The binder covers a mixed surface on its target, a bacterial DUF4286 family protein: one face of a helix rich in acidic and polar residues, the loops beside it, and part of a strand. The loops and strand supply hydrophobic side chains interspersed with charged ones.

Target sequence: MIRYEILLPLFYNDGRRIKEEKLTETDHELVAQFGATSTDAIIVKGHWIYQSTLYEDKLVRVRIDTEDTPSNLEFIRNYKEILKERFQQLDIWITAQQIEVI

The starting design is a helical minibinder of 94 residues that meets this surface mainly through its third helix.

Starting sequence: NLLKKIDNLRARAQRYATEIVAKELDGHFKKAQVAAKNKDYTGIFTYLFRIMMLLLMGVGEEKDKKQIANYKDLLVKTKAVIADAFAEIKRQAQ

Computed backbone of the complex, before any changes:
Amino acid sequence: MIRYEILLPLFYNDGRRIKEEKLTETDHELVAQFGATSTDAIIVKGHWIYQSTLYEDKLVRVRIDTEDTPSNLEFIRNYKEILKERFQQLDIWITAQQIEVI
Amino acid sequence: NLLKKIDNLRARAQRYATEIVAKELDGHFKKAQVAAKNKDYTGIFTYLFRIMMLLLMGVGEEKDKKQIANYKDLLVKTKAVIADAFAEIKRQAQ
């Protein structure tokens, strides 16, 4: 199995709130596609020190555990482009990790 | 009793929130109450999830330590109601 984790912002780059409906829409779409998600609300401090700035990001993490197939990866890659537009971001952080369910 | 728990959350939010924040939260609480009356679990999750997002935004924007604590208190209690709703669905699926 593979775990996809998607980090979504709570605020646009100019500091305005993202309408909470966009986060719910995203969760519902992913549940429809993959059957289930696990969503954590997190506040994340600082991502990379070599850029000499530690700053606080406010993010929601959506977790998807699914089969490791080319079609699932293709969906995630296409969906990333939808999320970039929806959340007005130049990039959306998505990670993939091989997992074993015991 | 999910409806009663949502009623209690709404009353607490009304005591805590400023006029603008209270209106946003209250609209979602109203819809969560209707969903609870109708045993519409998709609706309950939708509106409580939106309430959680607004509370996290409130924590991120707010400078007053007392108001931050109020939003965190509501967040903890809202998460507990969501957990109770999941437990109810799981029980019904058996």
């Amino acid at each position: 199995m593979i775990r996809y984790e998607i980090l979504l912002p709570l605020f646009y780059n100019d500091g305005r709130r993202i309408k909470e409906e966009k986060l719910t829409e995203t969760d519902h779409e992913l549940v429809a596609q993959f059957g289930a998600t696990s969503t954590d609300a997190i506040i994340v401090k600082g991502h990379w020190i070599y850029q000499s700035t530690l700053y606080e990001d406010k993010l929601v993490r959506v977790r998807i555990d699914t089969e490791d197939t080319p079609s699932n990866l293709e969906f995630i890659r296409n969906y990333k482009e939808i999320l970039k537009e929806r959340f007005q971001q130049l990039d959306i952080w998505i990670t993939a990790q091989q997992i074993e369910v015991i | 009793n999910l409806l009663k728990k949502i009623d209690n959350l709404r009353a607490r939010a009304q005591r805590y929130a400023t006029e603008i924040v209270a209106k946003e939260l209250d609209g979602h609480f109203k819809k969560a109450q209707v969903a609870a009356k109708n045993k519409d679990y998709t609706g309950i999750f939708t509106y409580l999830f939106r309430i959680m997002m607004l509370l996290l935004m409130g924590v991120g924007e707010e400078k007053d330590k007392k108001q931050i604590a109020n939003y965190k208190d509501l967040l903890v209690k809202t998460k507990a109601v969501i957990a109770d709703a999941f437990a109810e669905i799981k029980r019904q699926a058996q």

All structures and binding outcomes described here are computed, and none comes from an experiment. Each step makes one swap in the binder and compares the result with the current lead, the best design up to that point.

## Step 1: Lys72Gln

The Lys72Gln form of the binder is predicted to grip the target far more tightly, and it becomes the current lead. Position 72 lies in the fourth helix, where neither lysine nor glutamine holds a steady contact with the target at this stage. Elsewhere, binder Arg50 gains packing against target Thr24, but the contacts do not explain so large an improvement.

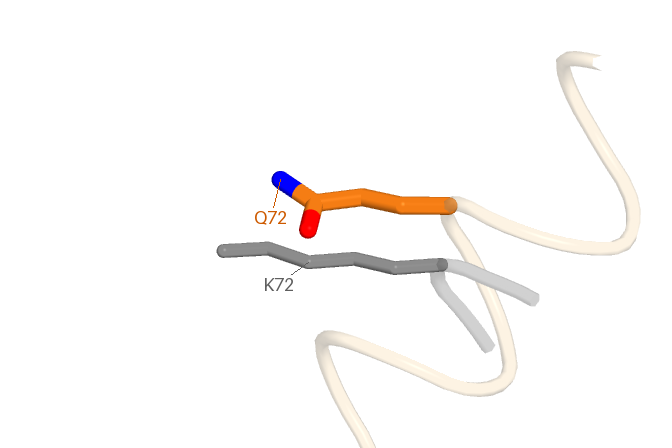
Close-up of Lys72Gln, old side chain in gray and new in orange; target residues, blue in these views, are too distant to be drawn here. Only one of the repeated predictions is pictured each time, with dashes for its possible hydrogen bonds; only those that persist from model to model count as bonds in the text.

## Step 2: Leu56Gln

The Leu56Gln variant is expected to bind far less tightly than the current lead and is set aside. Leu56, in the third helix, rests against the target loop residues Ala41, Ile42 and Ile43. With glutamine, the binder cannot be placed reliably on the target. A polar amide is probably a poor partner for this hydrophobic stretch, where it would shed water for little return.

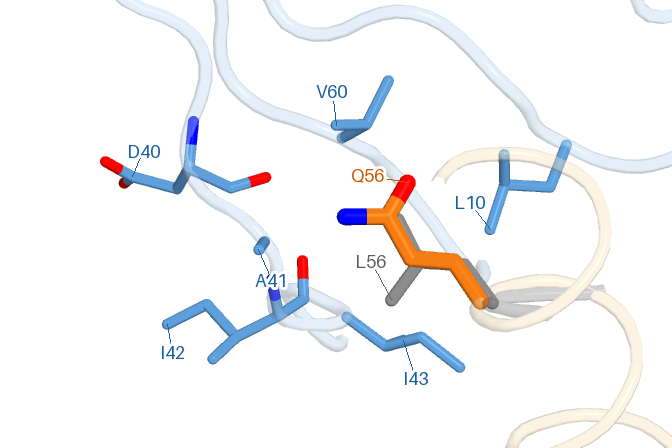
Leu56Gln laid onto the earlier design's pose, with target Leu10, Asp40, Ala41, Ile42, Ile43 and Val60.

## Step 3: Arg50Glu

The prediction is that Arg50Glu greatly weakens binding, so the lead stands. Arg50, in the third helix, lies against target Glu20, Glu21 and Thr24 and forms a hydrogen bond to Thr24. Glutamate touches the same residues but loses that bond and brings a negative charge close to Glu21. Repulsion from this acidic patch, together with the missing bond, is the likely cause.

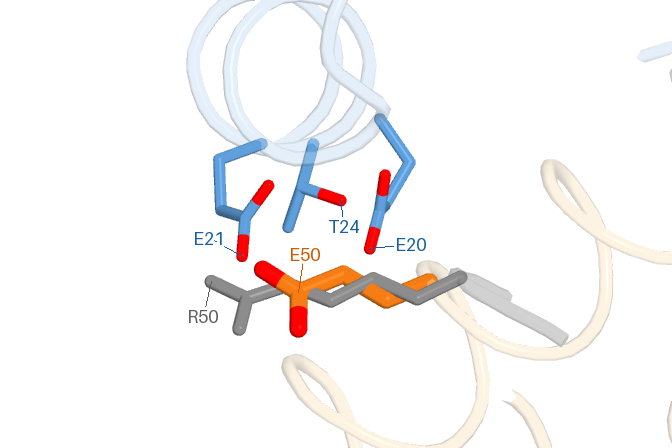
Arg50Glu beside target Glu20, Glu21 and Thr24.

## Step 4: Val59Trp

The Val59Trp form is modelled as holding the target much less tightly and is dropped. Val59, late in the third helix, contacts target Ile43, and tryptophan reaches target Lys58 as well. Other contacts shift: binder Lys79 gains a salt bridge to target Asp40, binder Leu56 trades target Ile42 for Leu10, and binder Val21 and Phe49 lose target Arg17 and Leu23, respectively. The bulky ring may be disturbing the fit of the wider interface.

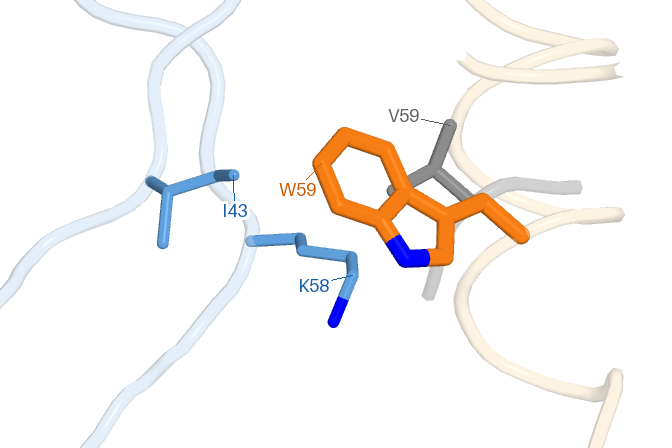
Val59Trp with target Ile43 and Lys58.

## Step 5: Phe49Met

By prediction, the Phe49Met variant should bind far less tightly than the current lead, which keeps its phenylalanine. From the third helix, the Phe49 ring spans target Leu23, Thr24, Asp27 and Thr39. Methionine retains only Thr39. A flexible, narrow side chain apparently cannot cover the target helix as a flat ring does.

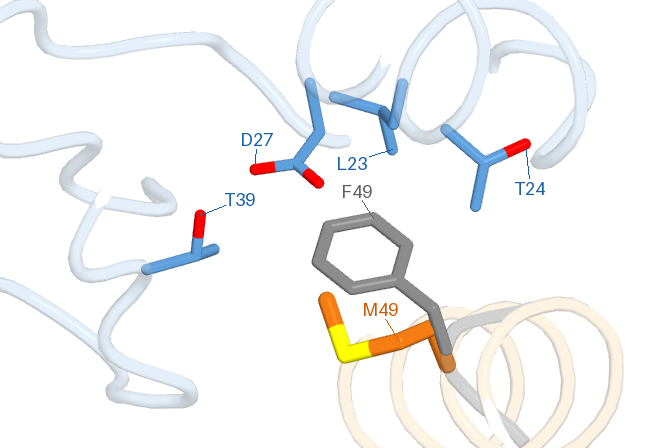
Phe49Met among target Leu23, Thr24, Asp27 and Thr39.

## Step 6: Glu61Lys

Glu61Lys is expected to weaken binding sharply and is not kept. Glu61, toward the end of the third helix, lies against target Phe11 and Arg17 and forms a salt bridge with the arginine. The lysine variant yields no dependable bound structure. Reversing the charge plausibly turns an attraction to Arg17 into a repulsion.

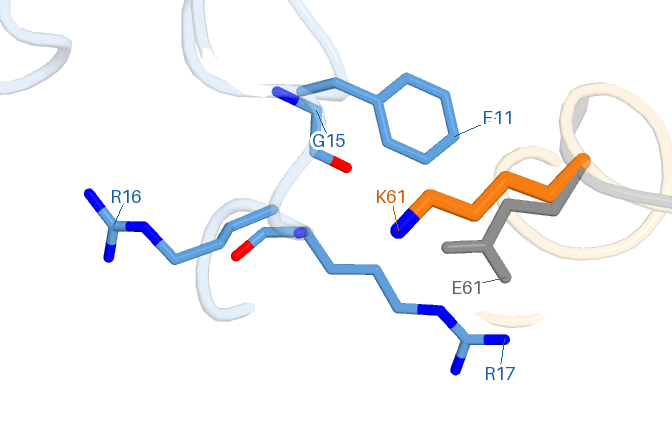
Glu61Lys superimposed on the earlier design's pose, with target Phe11, Gly15, Arg16 and Arg17.

## Step 7: Arg50Asn

The Arg50Asn form is computed to grip the target more tightly and takes over as the current lead. Asparagine preserves the hydrogen bond to target Thr24 and the contact with Glu20, while giving up arginine's packing against Glu21 and Thr24. Binder Leu56 and Met57 gain contacts with target Leu10 and Glu20, respectively, though some packing is lost elsewhere. A positive charge is evidently unnecessary here, and a compact, neutral side chain may supply the hydrogen bond with less cost in flexibility.

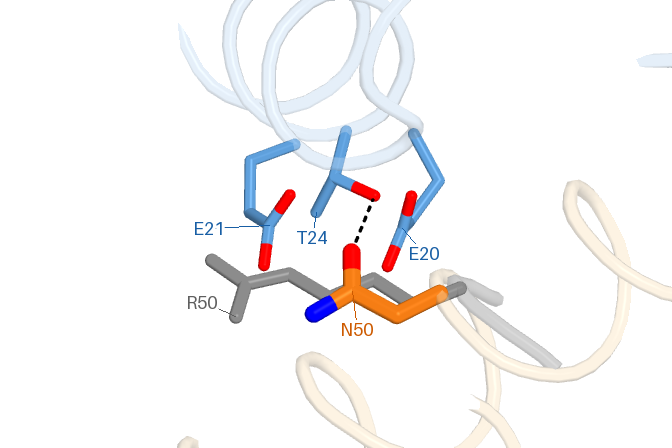
Arg50Asn next to target Glu20, Glu21 and Thr24.

## Step 8: Glu61Ile

The Glu61Ile variant is predicted to bind much less tightly than the current lead and is discarded. Isoleucine could in principle pack against target Phe11 as glutamate does, but it cannot form the salt bridge to target Arg17, and the variant's position on the target is uncertain. Since isoleucine is uncharged, losing the acid seems costly even without added repulsion.

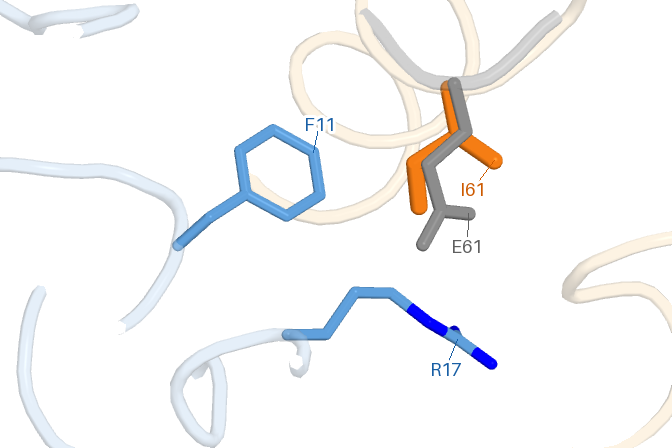
Glu61Ile laid onto the earlier design's pose, with target Phe11 and Arg17.

## Step 9: Leu75Pro

The expectation is that Leu75Pro greatly weakens binding, and the lead is unchanged. Leu75, in the fourth helix, only grazes target Ala41, and proline makes no lasting contact. Target Arg17 also loses its hydrogen bond to the backbone of binder Ile20 and its packing with binder Glu61. Proline lacks the backbone hydrogen that a helix relies on, so distortion of the binder is a likelier cause than the loss of so light a contact at position 75.

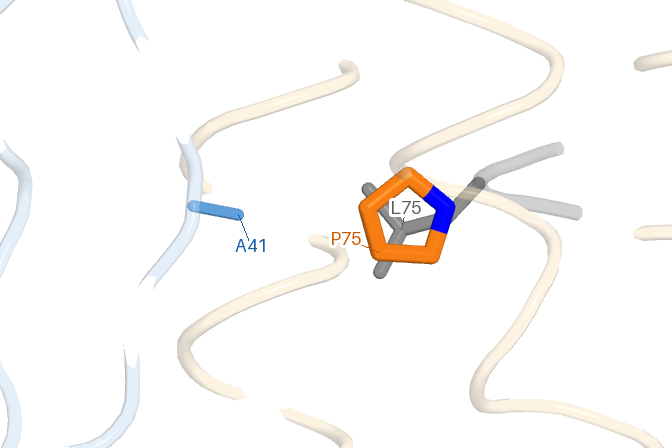
Leu75Pro near target Ala41.

## Step 10: Val59Met

The Val59Met form is predicted to grip the target about as tightly as the current lead, so valine stays. Methionine only brushes target Ile43, against which valine sits more fully, while binder Val21 regains contact with target Arg17. The position seems to accept a flexible hydrophobic chain much more readily than the rigid bulk of tryptophan.

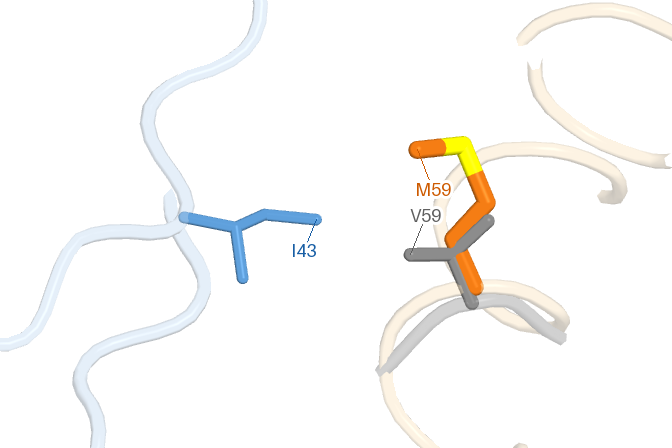
Val59Met beside target Ile43.

## Step 11: Leu75Ala

The Leu75Ala variant is expected to bind more tightly than the current lead and replaces it. Alanine, like leucine, makes only slight contact with target Ala41, but its neighbours in the fourth helix engage: binder Gln72 and Lys79 form hydrogen bonds to the target backbone at Ala41 and Thr39, respectively. Binder Met53 also gains target Val60, while Leu56 loses target Leu10. A small residue that, unlike proline, favors a helix may let this segment settle against the target loop.

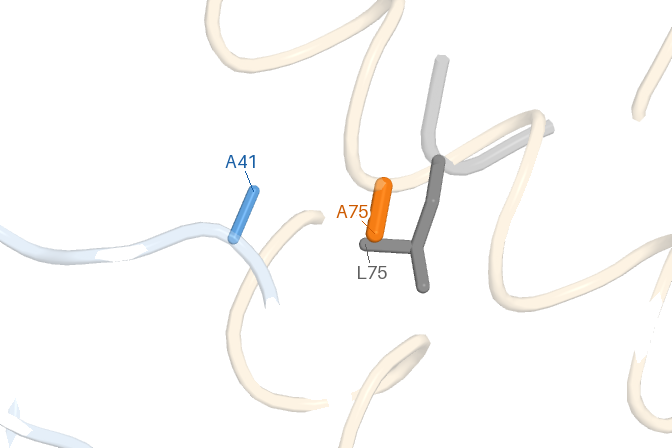
Leu75Ala with target Ala41.

## Step 12: Asn50His

Asn50His is predicted to leave binding essentially unchanged and is not carried forward. Histidine keeps the hydrogen bond to target Thr24 and extends the packing from Glu20 to Glu21 and Thr24. Against this, the backbone of binder Ile20 loses its bond to target Arg17, and binder Met57 loses target Glu20. The result fits a preference at position 50 for a largely neutral hydrogen-bonding group.

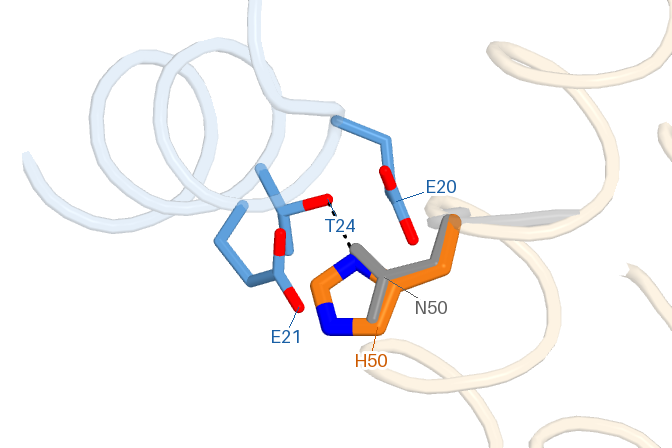
Asn50His facing target Glu20, Glu21 and Thr24.

## Step 13: Glu61His

The Glu61His form is computed to hold the target far less tightly, so glutamate remains. No reliable bound arrangement emerges to compare with the contacts of glutamate at target Phe11 and Arg17. Histidine can stack and form hydrogen bonds, but it offers no negative charge. Together with the lysine and isoleucine results, this points to the salt bridge as the feature that matters.

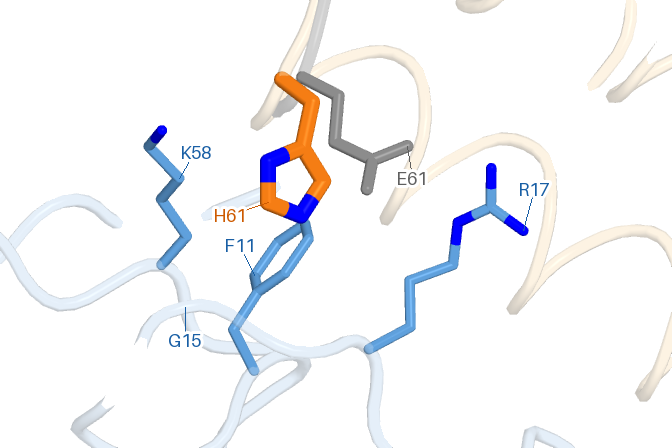
Glu61His superimposed on the earlier design's pose, with target Phe11, Gly15, Arg17 and Lys58.

## Step 14: Gly60Ala

The Gly60Ala variant is expected to bind about as well as the current lead, which retains glycine. In the third helix, the backbone of Gly60 forms a hydrogen bond to target Lys58. Alanine replaces that bond with packing against target Phe11 and Lys58. There appears to be room for a methyl group, with the gain and loss roughly cancelling.

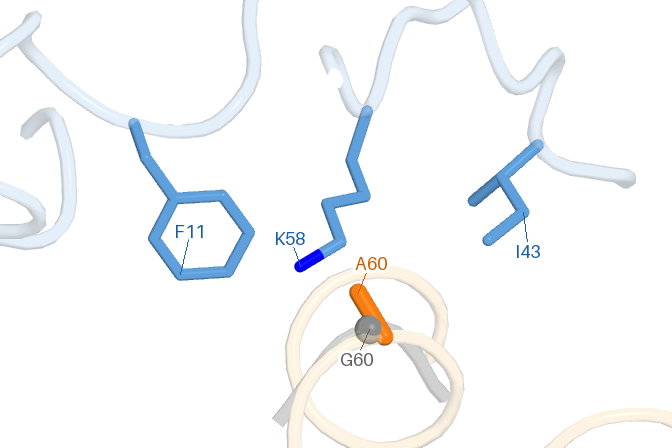
Gly60Ala among target Phe11, Ile43 and Lys58.

## Step 15: Phe49His

The prediction is that Phe49His leaves binding about the same, and the swap is not adopted. Histidine gives up the contacts of phenylalanine with target Leu23 and Thr39, but stays against Thr24 and Asp27 and adds a hydrogen bond to Thr24. The backbone of binder Asn50 also bonds to that threonine. Set beside methionine, this suggests that a flat ring on the target helix matters more than hydrophobicity alone.

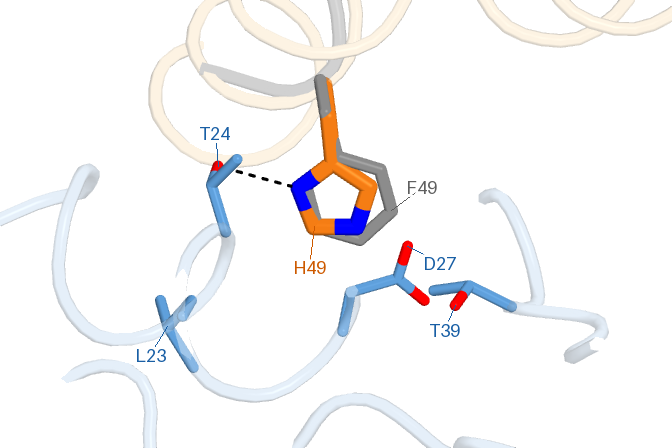
Phe49His with target Leu23, Thr24, Asp27 and Thr39.

## Step 16: Phe45Tyr

The Phe45Tyr form is predicted to grip the target more tightly and becomes the current lead. Phe45, in the third helix, leans on target His28. Tyrosine keeps that contact and adds both packing and a hydrogen bond with target Asp27. Binder Phe86 also comes to rest on target Val31 and Ala36, and binder Asn50 reaches target Glu21. The hydroxyl probably helps by giving the aspartate a partner while the ring continues to pack.

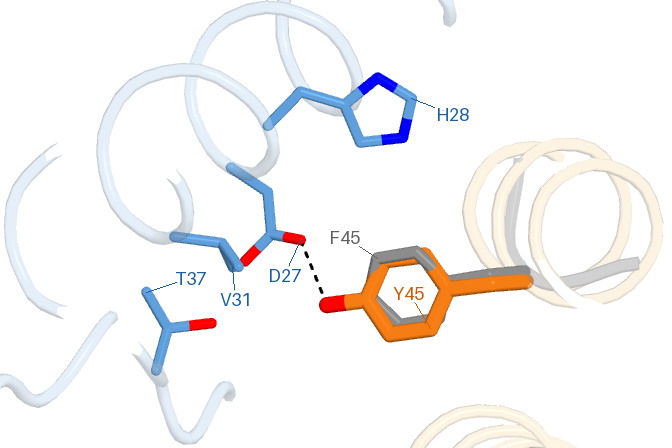
Phe45Tyr beside target Asp27, His28, Val31 and Thr37.

## Step 17: His28Lys

As modelled, the His28Lys variant should bind about as well as the current lead, so histidine is kept. The binder's own His28, in its second helix, forms a hydrogen bond to target Glu20. Lysine instead makes salt bridges with target Glu20 and Glu21, while binder Asn50 loses its contact with Glu21. The charge pairs may gain little because water competes for them and a long side chain must be held still.

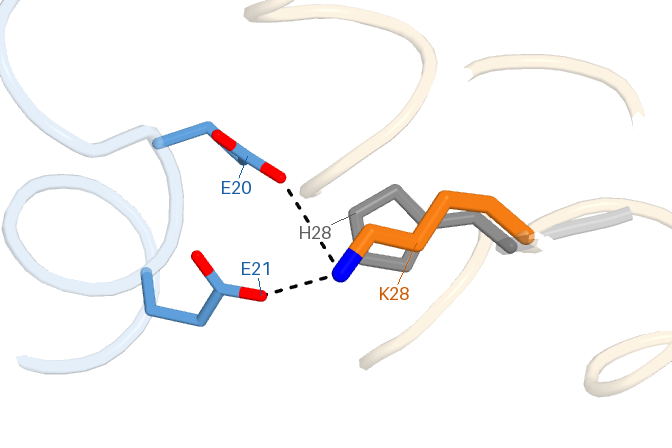
Binder swap His28Lys with target Glu20 and Glu21.

## Step 18: Lys79Asn

Lys79Asn is expected to make little difference to binding, and the lead stands. From the fourth helix, both lysine and asparagine form a hydrogen bond to the backbone of target Thr39 and lie against Ala41. Elsewhere, binder Asn50 loses contact with target Glu21. The interaction at position 79 appears to need neither the charge nor the length of lysine.

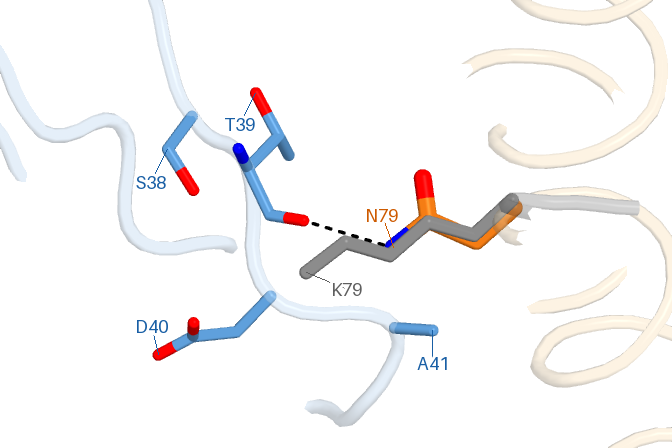
Lys79Asn along target Ser38, Thr39, Asp40 and Ala41.

## The final design

The best design overall is the lead from step 16, which carries Lys72Gln, Arg50Asn, Leu75Ala and Phe45Tyr. It is predicted to bind far better than the starting design, and its modelled interface is a confident one.

Final sequence: NLLKKIDNLRARAQRYATEIVAKELDGHFKKAQVAAKNKDYTGIYTYLFNIMMLLLMGVGEEKDKKQIANYQDLAVKTKAVIADAFAEIKRQAQ

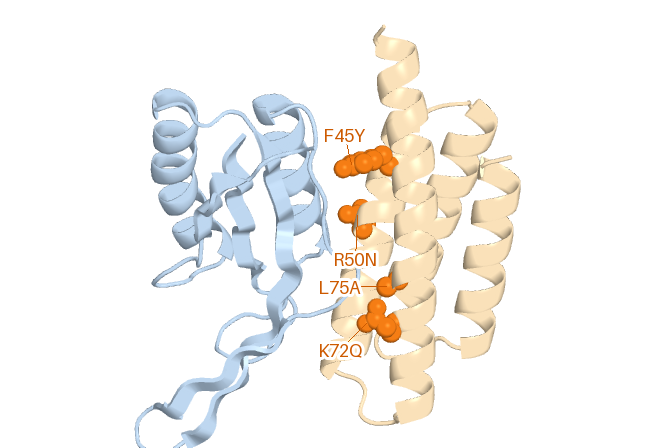
The whole final complex, with the target in pale blue, the binder in pale orange and the side chains that differ from the start as orange spheres.

## What the target wants from a binder

The predictions favor a helix that lays hydrophobic side chains across the target's loops and strand. Binder Leu56 covers target Ala41, Ile42 and Ile43, supported by binder Met52, Met53 and Met57, which no step varies. Position 59 takes a moderately sized hydrophobic residue, valine or methionine. Next to this patch, position 61 calls for an acid opposite target Arg17, and none of the replacements tried comes close to glutamate.

Against the target's acidic helix, the predictions favor rings and neutral hydrogen-bonding groups: tyrosine at binder position 45 for target Asp27 and His28, phenylalanine or histidine at 49, and asparagine or histidine at 50 for target Thr24. In the binder's fourth helix they favor glutamine over lysine at 72, a small alanine at 75, and a hydrogen-bond donor such as lysine or asparagine at 79, with positions 72 and 79 engaging the backbone of the target loop. Binder positions 28 and 60 tolerate the swaps tried without benefiting from them.

The changes to avoid, on these predictions, are removing the acid at 61, placing one at 50, putting a polar amide at 56, replacing the ring at 49 with a flexible chain, crowding 59 with tryptophan, and introducing proline into the helix at 75.